The target is the CRISPR system Cms protein Csm2 from Candidatus Lokiarchaeota: MSYKSKRNYDGRKDDRGNSGNQLVLDIKRNAENILTEEDIEKFIDLSERFGTYCAKNGISTSQIRGIFQKVKRLPDDFESSKKELNLLRPKLAYQKGRFSKLGPLTEVLDDLIKKVKDDSTLKGFKNFFEAIIAYHKAAGGAE

The starting binder is a nanobody: QVQLQESGGGLVQAGGSLRLSCAASGNTFTSFRMGWYRQAPGKEREFVAAIGFFGTTKYADSVKGRFTISRDNAKNTVYLQMNSLKPEDTAVYYCASRKKGYWGQGTQVTVSS

The two are predicted to dock like this:
Amino acid sequence: MSYKSKRNYDGRKDDRGNSGNQLVLDIKRNAENILTEEDIEKFIDLSERFGTYCAKNGISTSQIRGIFQKVKRLPDDFESSKKELNLLRPKLAYQKGRFSKLGPLTEVLDDLIKKVKDDSTLKGFKNFFEAIIAYHKAAGGAE
Amino acid sequence: QVQLQESGGGLVQAGGSLRLSCAASGNTFTSFRMGWYRQAPGKEREFVAAIGFFGTTKYADSVKGRFTISRDNAKNTVYLQMNSLKPEDTAVYYCASRKKGYWGQGTQVTVSS
Repeated sequence: MSYKSKRNYDGRKDDRGNSGNQLVLDIKRNAENILTEEDIEKFIDLSERFGTYCAKNGISTSQIRGIFQKVKRLPDDFESSKKELNLLRPKLAYQKGRFSKLGPLTEVLDDLIKKVKDDSTLKGFKNFFEAIIAYHKAAGGAE
Repeated sequence: QVQLQESGGGLVQAGGSLRLSCAASGNTFTSFRMGWYRQAPGKEREFVAAIGFFGTTKYADSVKGRFTISRDNAKNTVYLQMNSLKPEDTAVYYCASRKKGYWGQGTQVTVSS
């Protein structure tokens, strides 16, 4: 039952899988659709649910603000951005080590970064990260 | 269900331009990534261009810089502006939402040398 990837994300919950684990899995399963802007309903549903989850579980945007700002400033040209984008992955791992509650967020971002492969998917990643931050704020999340 | 109808194909000289249109009817066209695909005689259908719901575009390498995809969500229409056409661009062009399984019937583009 808890057949998804065990509770290594932040230990939430009960037997069926807690909502954090399921949500991370849903995003990973839909990563290509998110990054290619395939379906706005799924994109909005996942970003809203995940932003809200982060807000309600004590994840503040200040803990990742530097990473978010670096992503916003990346050139839209993937070949120009590729190295800096991939160097964010160890920074995410470092932030997770400092703030264990960031586990679900860093997992989602790391998985998406690994799947960015061109200008289009880079833009999709920027848009999804921004949507998570926006919905986090809308749900009353700490800055 | 979405119904897709392409138009704007025809015969054009090499170096010329055409603009293809894809009109959609049915449900929410603006919710989906839309694309153009083409199939030349005896060849497999190949990707040409796509546009996501926020307007982010992607192009096949063979058409970058020459073709521009756009969408007008108020008119439920996707466009493909094709400039600097080459004989190799000759094909039936299809408008599609490939992952949703919606395809138009196609419009013929013929580029003469």

The site centres on an acidic target loop, Glu37, Glu38 and Asp39, which leads into a helix bearing Ile40, Glu41 and Phe43. The target's Asp118, Ser120, Lys123 and Asn127 lie alongside. Numbering runs sequentially along each chain, without an antibody scheme. All structures are predicted, and the binding outcomes are computed from their interfaces rather than measured.

Round 1 makes F54Y+S97K+K99H in the starting nanobody. Phe54 in CDR2 lies against the target's Glu37, Ile40, Phe43 and Asn127; in CDR3, Ser97 has no stable contact and Lys99 forms a salt bridge with Glu32. The combination is expected to reduce affinity and is dropped. The variant cannot be placed reliably, so the cause stays open.

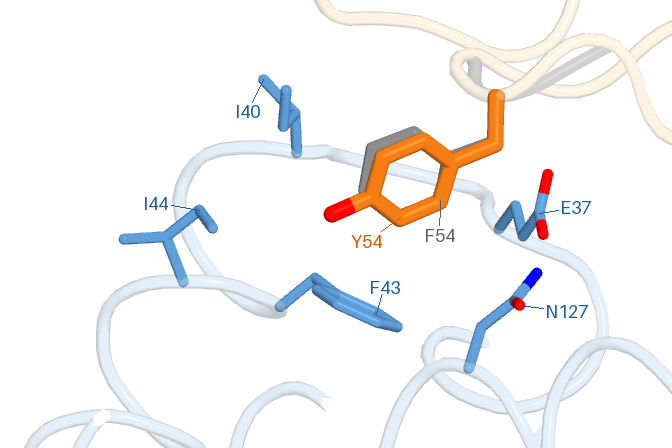
F54Y is shown with the old side chain in gray, the new one in orange, and target residues including Glu37, Ile40 and Phe43 in blue. Only one of the repeated predictions is pictured each time, with dashes for its possible hydrogen bonds; the text follows the consensus of the predictions, so the two can differ.

Round 2 tries F32Y+F53T+F54Q. Phe32 in CDR1 rests on the target's Asp39, while both CDR2 phenylalanines cover Ile40 and Phe43. The result is a predicted loss, with no dependable binding geometry. Polar side chains may suit that hydrophobic patch poorly, though no change is isolated.

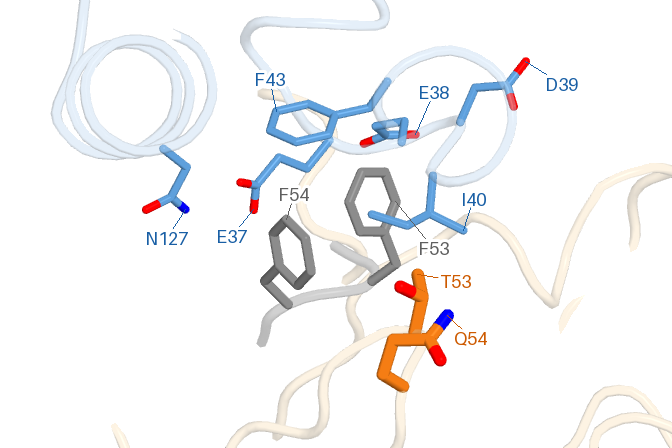
F53T and F54Q appear beside target residues Glu37, Ile40 and Phe43.

Round 3 is T28M+F32D+G52Y. Besides Phe32 on Asp39, this involves CDR1's Thr28, which grazes the target's Glu41, and CDR2's Gly52, which just reaches Thr36 and Glu37. Affinity is expected to fall, and the complex is uncertain. Repulsion between aspartates and crowding by the tyrosine are both plausible.

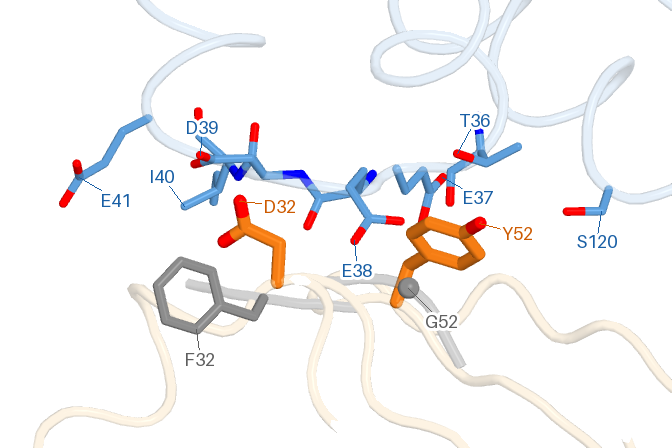
G52Y and F32D, with the variant laid onto the earlier design's pose, are drawn near target residues Thr36, Glu37 and Asp39.

Round 4 makes K99E alone, replacing the lysine that pairs with the target's Glu32 and leans on Glu38. This is a predicted loss, so the starting design remains the running best. No trustworthy arrangement emerges, but a carboxylate between those glutamates would probably be repelled.

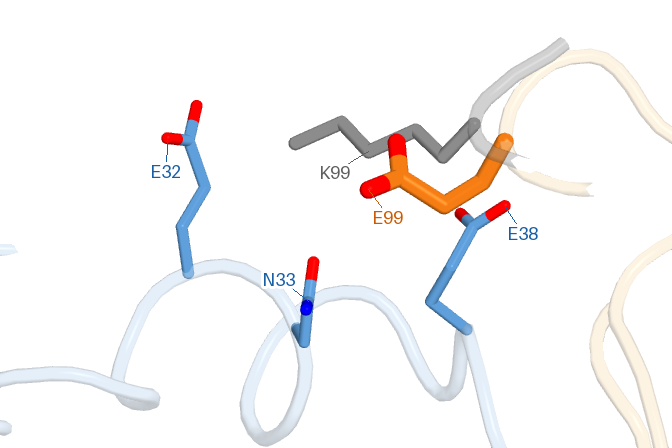
K99E is shown with target residues Glu32, Asn33 and Glu38.

Round 5 brings S31R+F32Y+F54L. Ser31 in CDR1 offers only a backbone hydrogen bond to the target's Ile40, Phe32 sits on Asp39, and Phe54 covers the hydrophobic patch. The predicted gain is large, and this becomes the running best.

Arg31 keeps the backbone bond, lies along Asp39, Ile40 and Glu41, and forms salt bridges with Asp39 and Glu41. Tyr32 stays on Asp39, Leu54 meets Glu37, Phe43 and Asn127, and the binder's Thr56 adds a backbone hydrogen bond to Glu37. Charge complementarity at position 31 is an attractive explanation, although the three changes share the credit here.

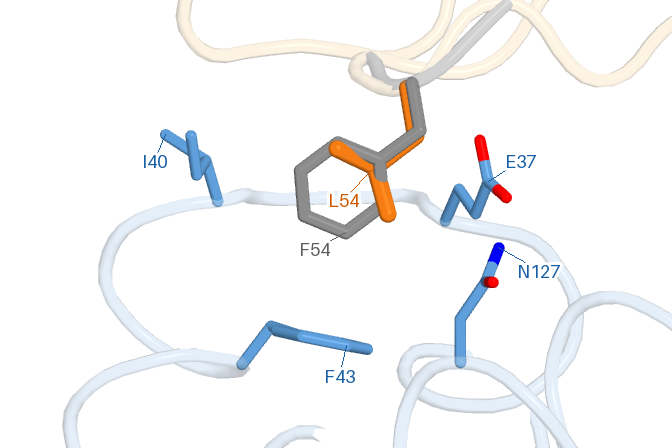
F54L is shown among target residues Glu37, Ile40, Phe43 and Asn127.

Round 6 applies R31K+F53V+T57L to that design. Arg31 bridges the target's Asp39 and Glu41, Phe53 spans Glu37 through Ile40 plus Phe43, and Thr57 in CDR2 brushes Ser120. Predicted affinity is essentially unchanged, and the set is not kept. Lys31 pairs with Glu41 but leaves Asp39, Val53 gives up Glu38 and Phe43, Leu57 stays peripheral, and the binder's Leu54 picks up Ile40. Opposing effects may be cancelling.

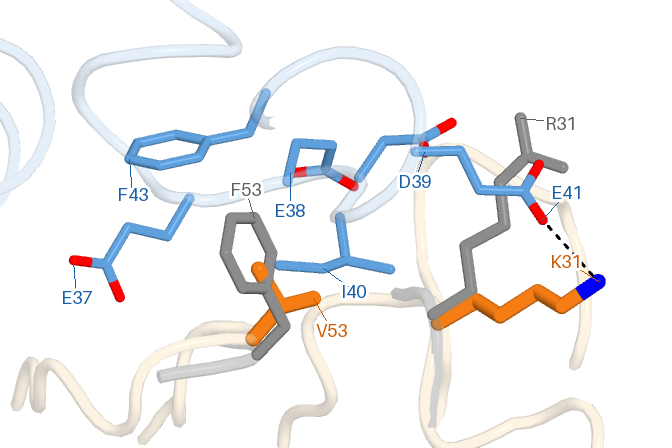
F53V and R31K appear with target residues Glu37 through Glu41 and Phe43.

In round 7, Y32H replaces the ring resting on the target's Asp39. The change is expected to reduce affinity. His32 only skims Glu38 and Asp39, and neighbouring Arg31 loses its packing and salt bridge with Asp39. The larger ring may therefore help hold the arginine in place.

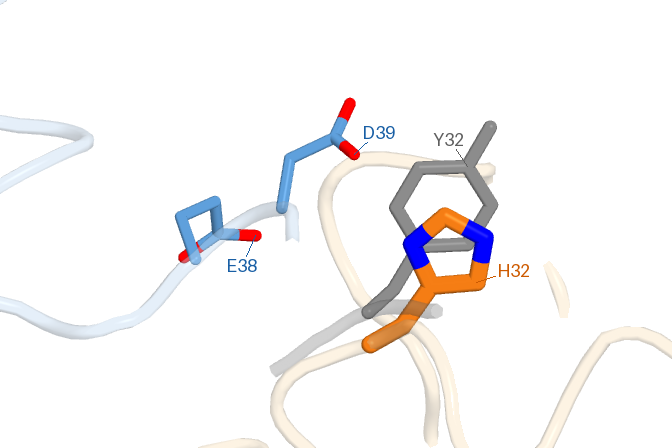
Y32H is drawn beside target residues Glu38 and Asp39.

Round 8 tests T56S in CDR2, where threonine hydrogen-bonds to the target's Glu37 and sits against Ser120 and Lys123. A predicted loss follows. Serine preserves the hydrogen bonds and the Lys123 contact but loses Ser120, suggesting that threonine's methyl group supplies useful packing.

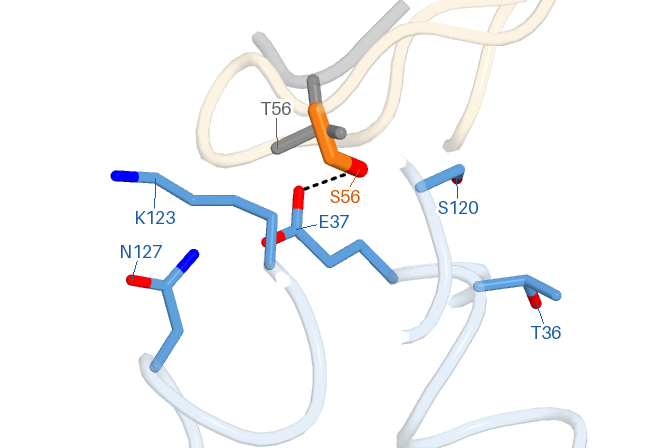
T56S is shown near target residues Glu37, Ser120 and Lys123.

Round 9, R31I, exchanges the arginine paired with the target's Asp39 and Glu41. It is expected to reduce affinity sharply, and the nanobody has no reliable placement. Isoleucine lacks the reach and charge that arginine and lysine share, which probably matter against these carboxylates.

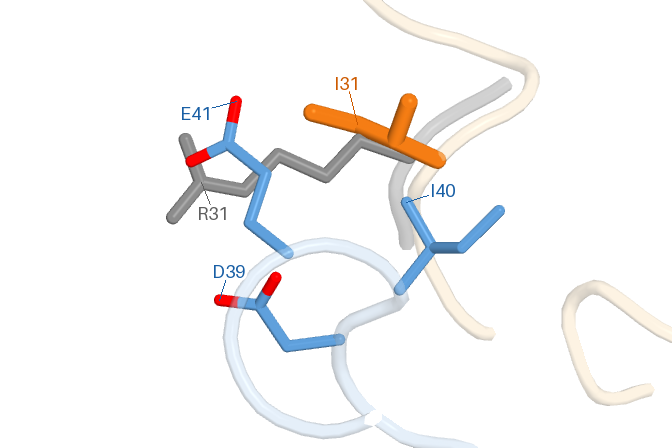
R31I appears with target residues Asp39, Ile40 and Glu41.

Round 10 makes R33M in CDR1. Arg33 hydrogen-bonds to the backbone of the target's Thr36 and lies against Glu38, with which it also shares a main-chain bond. The predicted loss is large, leaving no credible complex to inspect. Methionine retains much of the length, so the missing hydrogen-bond donors and positive charge are the likely cause.

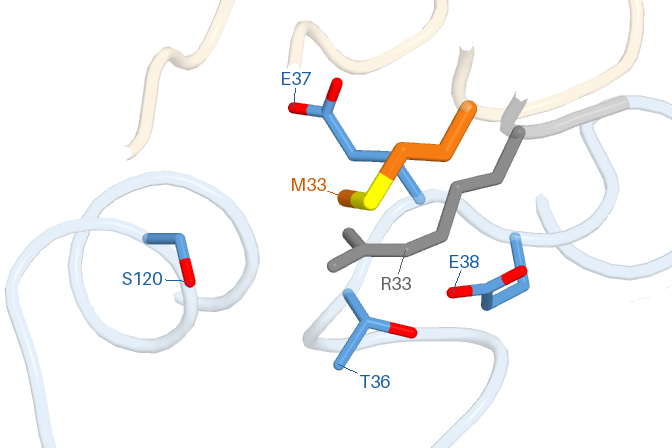
R33M is shown beside target residues Thr36, Glu37 and Glu38.

Round 11 introduces G52R where glycine lightly touches the target's Thr36 and Glu37. Expected affinity drops steeply, and the binding mode is unresolved. Despite the acidic surroundings, there may be no room for arginine where CDR2 approaches the target backbone.

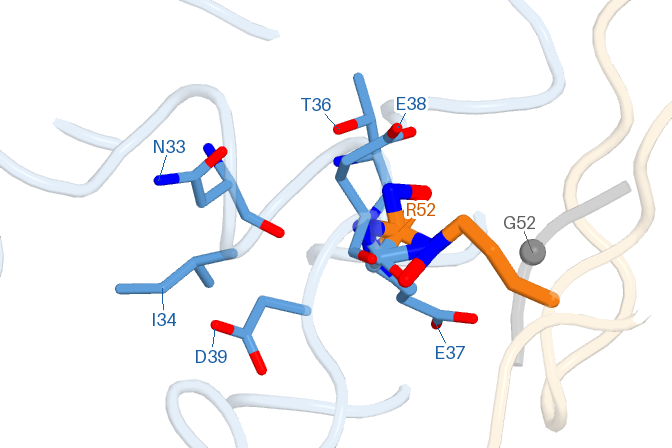
G52R is drawn with target residues including Thr36, Glu37 and Glu38.

Round 12 combines G52A+F53I+K58T in CDR2. Gly52 and Phe53 face the acidic loop, and Lys58 forms a salt bridge with the target's Asp118. Together they give a large predicted loss, without a dependable structure. Even a methyl might crowd position 52, but the isoleucine or the removed charge could equally be responsible.

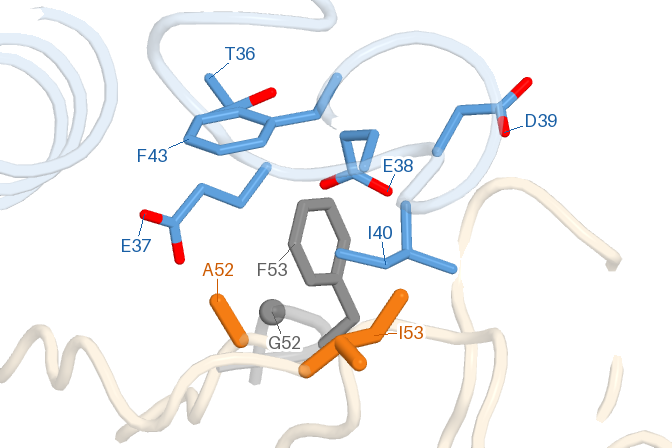
F53I and G52A appear near target residues Thr36 through Ile40 and Phe43.

Round 13 tries T57N, at a residue in only glancing contact with the target's Ser120. This is expected to reduce affinity. Asn57 grazes Ser120 just as threonine does, so the contacts do not explain the result.

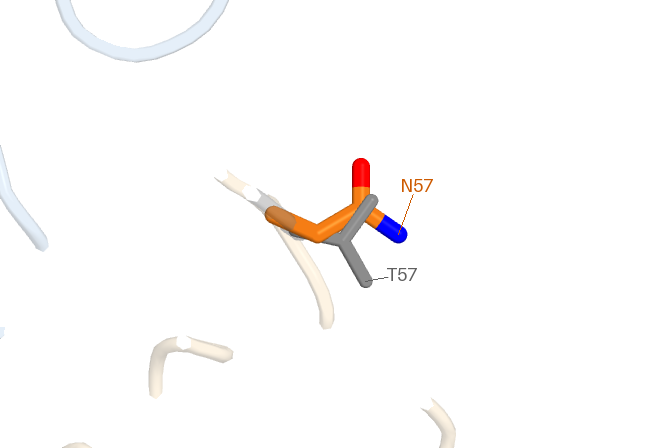
T57N is shown with no target residue close enough to draw.

Round 14 is K99S. In the running best, Lys99 hydrogen-bonds to the target's Asn33 and rests on Glu38. Predicted affinity holds about level, and lysine stays. Ser99 both touches and hydrogen-bonds to Glu38, perhaps trading one polar contact for another. Positive charge here seems dispensable in this background.

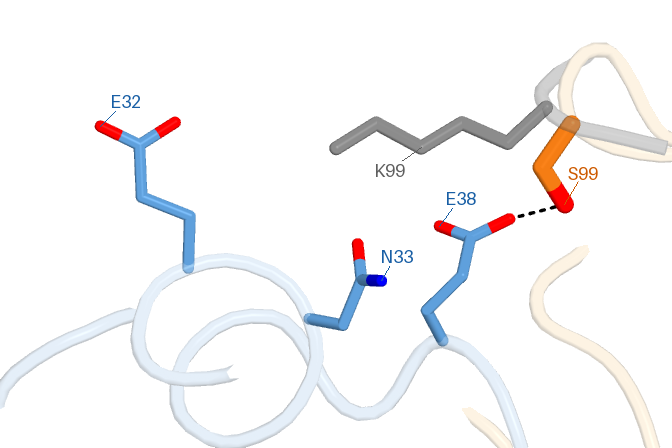
K99S is drawn beside target residues Glu32, Asn33 and Glu38.

Round 15 takes F53V on its own, replacing the ring spread over the target's Glu37 through Ile40 and Phe43. The change is expected to enhance affinity and joins the running best. Val53 keeps the main-chain bond to Glu37 and the packing against Glu37, Asp39 and Ile40, while releasing Glu38 and Phe43. A compact side chain may fit the loop more comfortably, a benefit possibly masked by its companions in round 6.

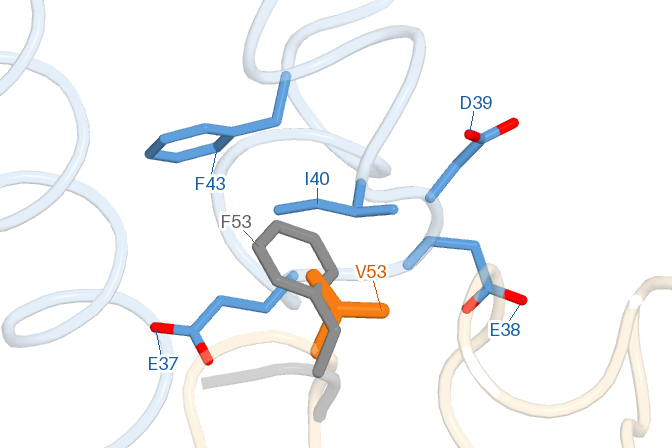
F53V is shown with target residues Glu37 through Ile40 and Phe43.

Round 16 makes R98P in CDR3, where arginine has no persistent target contact. It yields a predicted gain and is carried forward. Proline has no such contact either, so the interface offers no direct explanation; stiffening of CDR3 is one possibility.

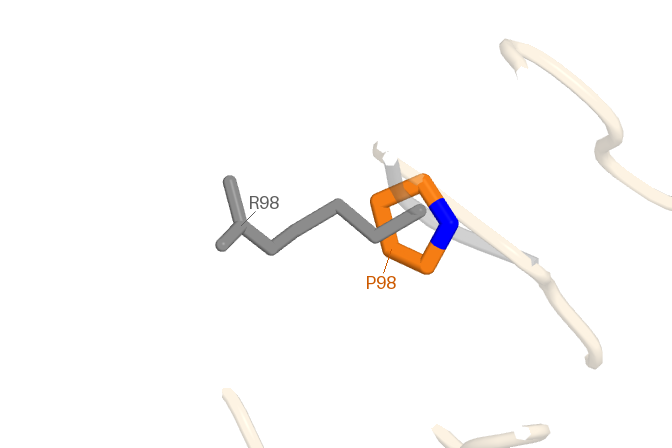
R98P appears with no target residue near enough to draw.

Round 17 tries L54F+T56S+K99S. Leu54 contacts the target's Glu37, Ile40, Phe43 and Asn127; Thr56 meets Glu37, Ser120 and Lys123; and Lys99 reaches Asn33 and Glu38. The outcome is a large predicted loss, and the running best stands. Phe54 misses Asn127, Ser56 retains only a side-chain hydrogen bond to Glu37, and the binder's Val53 leaves Asp39. Ser99 bonds to Glu38 and the binder's Lys100 gains a salt bridge with Asp39, apparently too little to compensate. A loosened CDR2 is the likely problem, though no single change can be blamed.

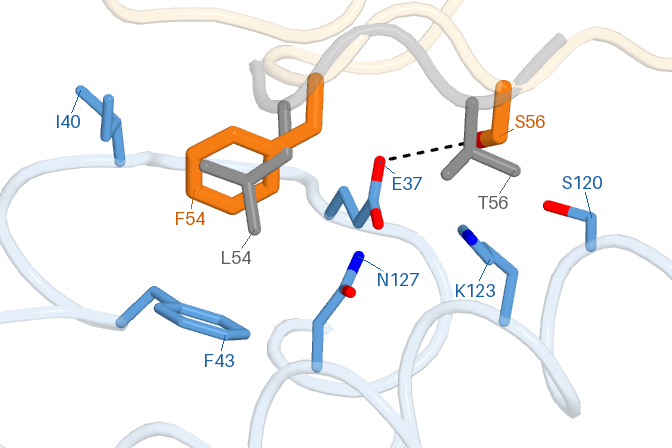
L54F and T56S are shown with target residues including Glu37, Phe43, Ser120 and Asn127.

The overall best design carries S31R+F32Y+F53V+F54L+R98P, with a confidently modelled interface and a large predicted gain over the start: QVQLQESGGGLVQAGGSLRLSCAASGNTFTRYRMGWYRQAPGKEREFVAAIGVLGTTKYADSVKGRFTISRDNAKNTVYLQMNSLKPEDTAVYYCASPKKGYWGQGTQVTVSS

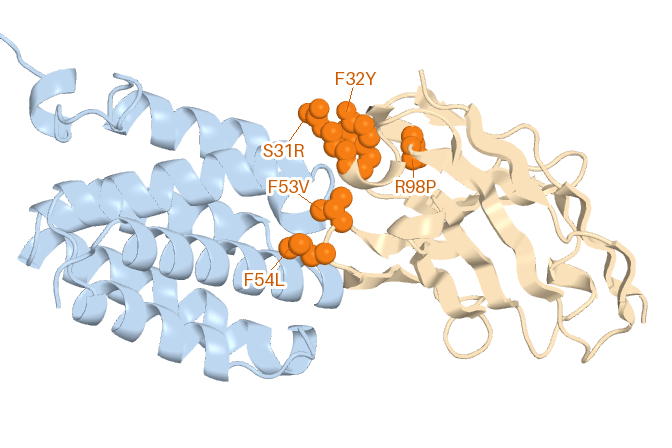
The whole final complex is shown with the target in pale blue, the binder in pale orange and the side chains that differ from the start as orange spheres.

Against this target, the predictions favor a binder whose CDR1 and CDR2 make backbone hydrogen bonds along the acidic loop and meet its charge at specific places. In CDR1, that means a long, positive side chain at 31 for the target's Asp39 and Glu41, a ring such as tyrosine at 32, and arginine at 33 for Thr36 and Glu38. In CDR2, they favor glycine at 52, valine at 53 and threonine at 56 and 57. The best model also has leucine at 54 against the target's Ile40 and Phe43 and lysine at 58 beside Asp118, though neither is tested alone. In CDR3, proline is preferred to arginine at 98, and 99 accepts lysine or serine.

The predictions disfavor hydrophobic replacements for the CDR1 arginines, histidine at 32, bulk at 52, trimming 56 to serine, and an acidic side chain at 99 facing the target's glutamates.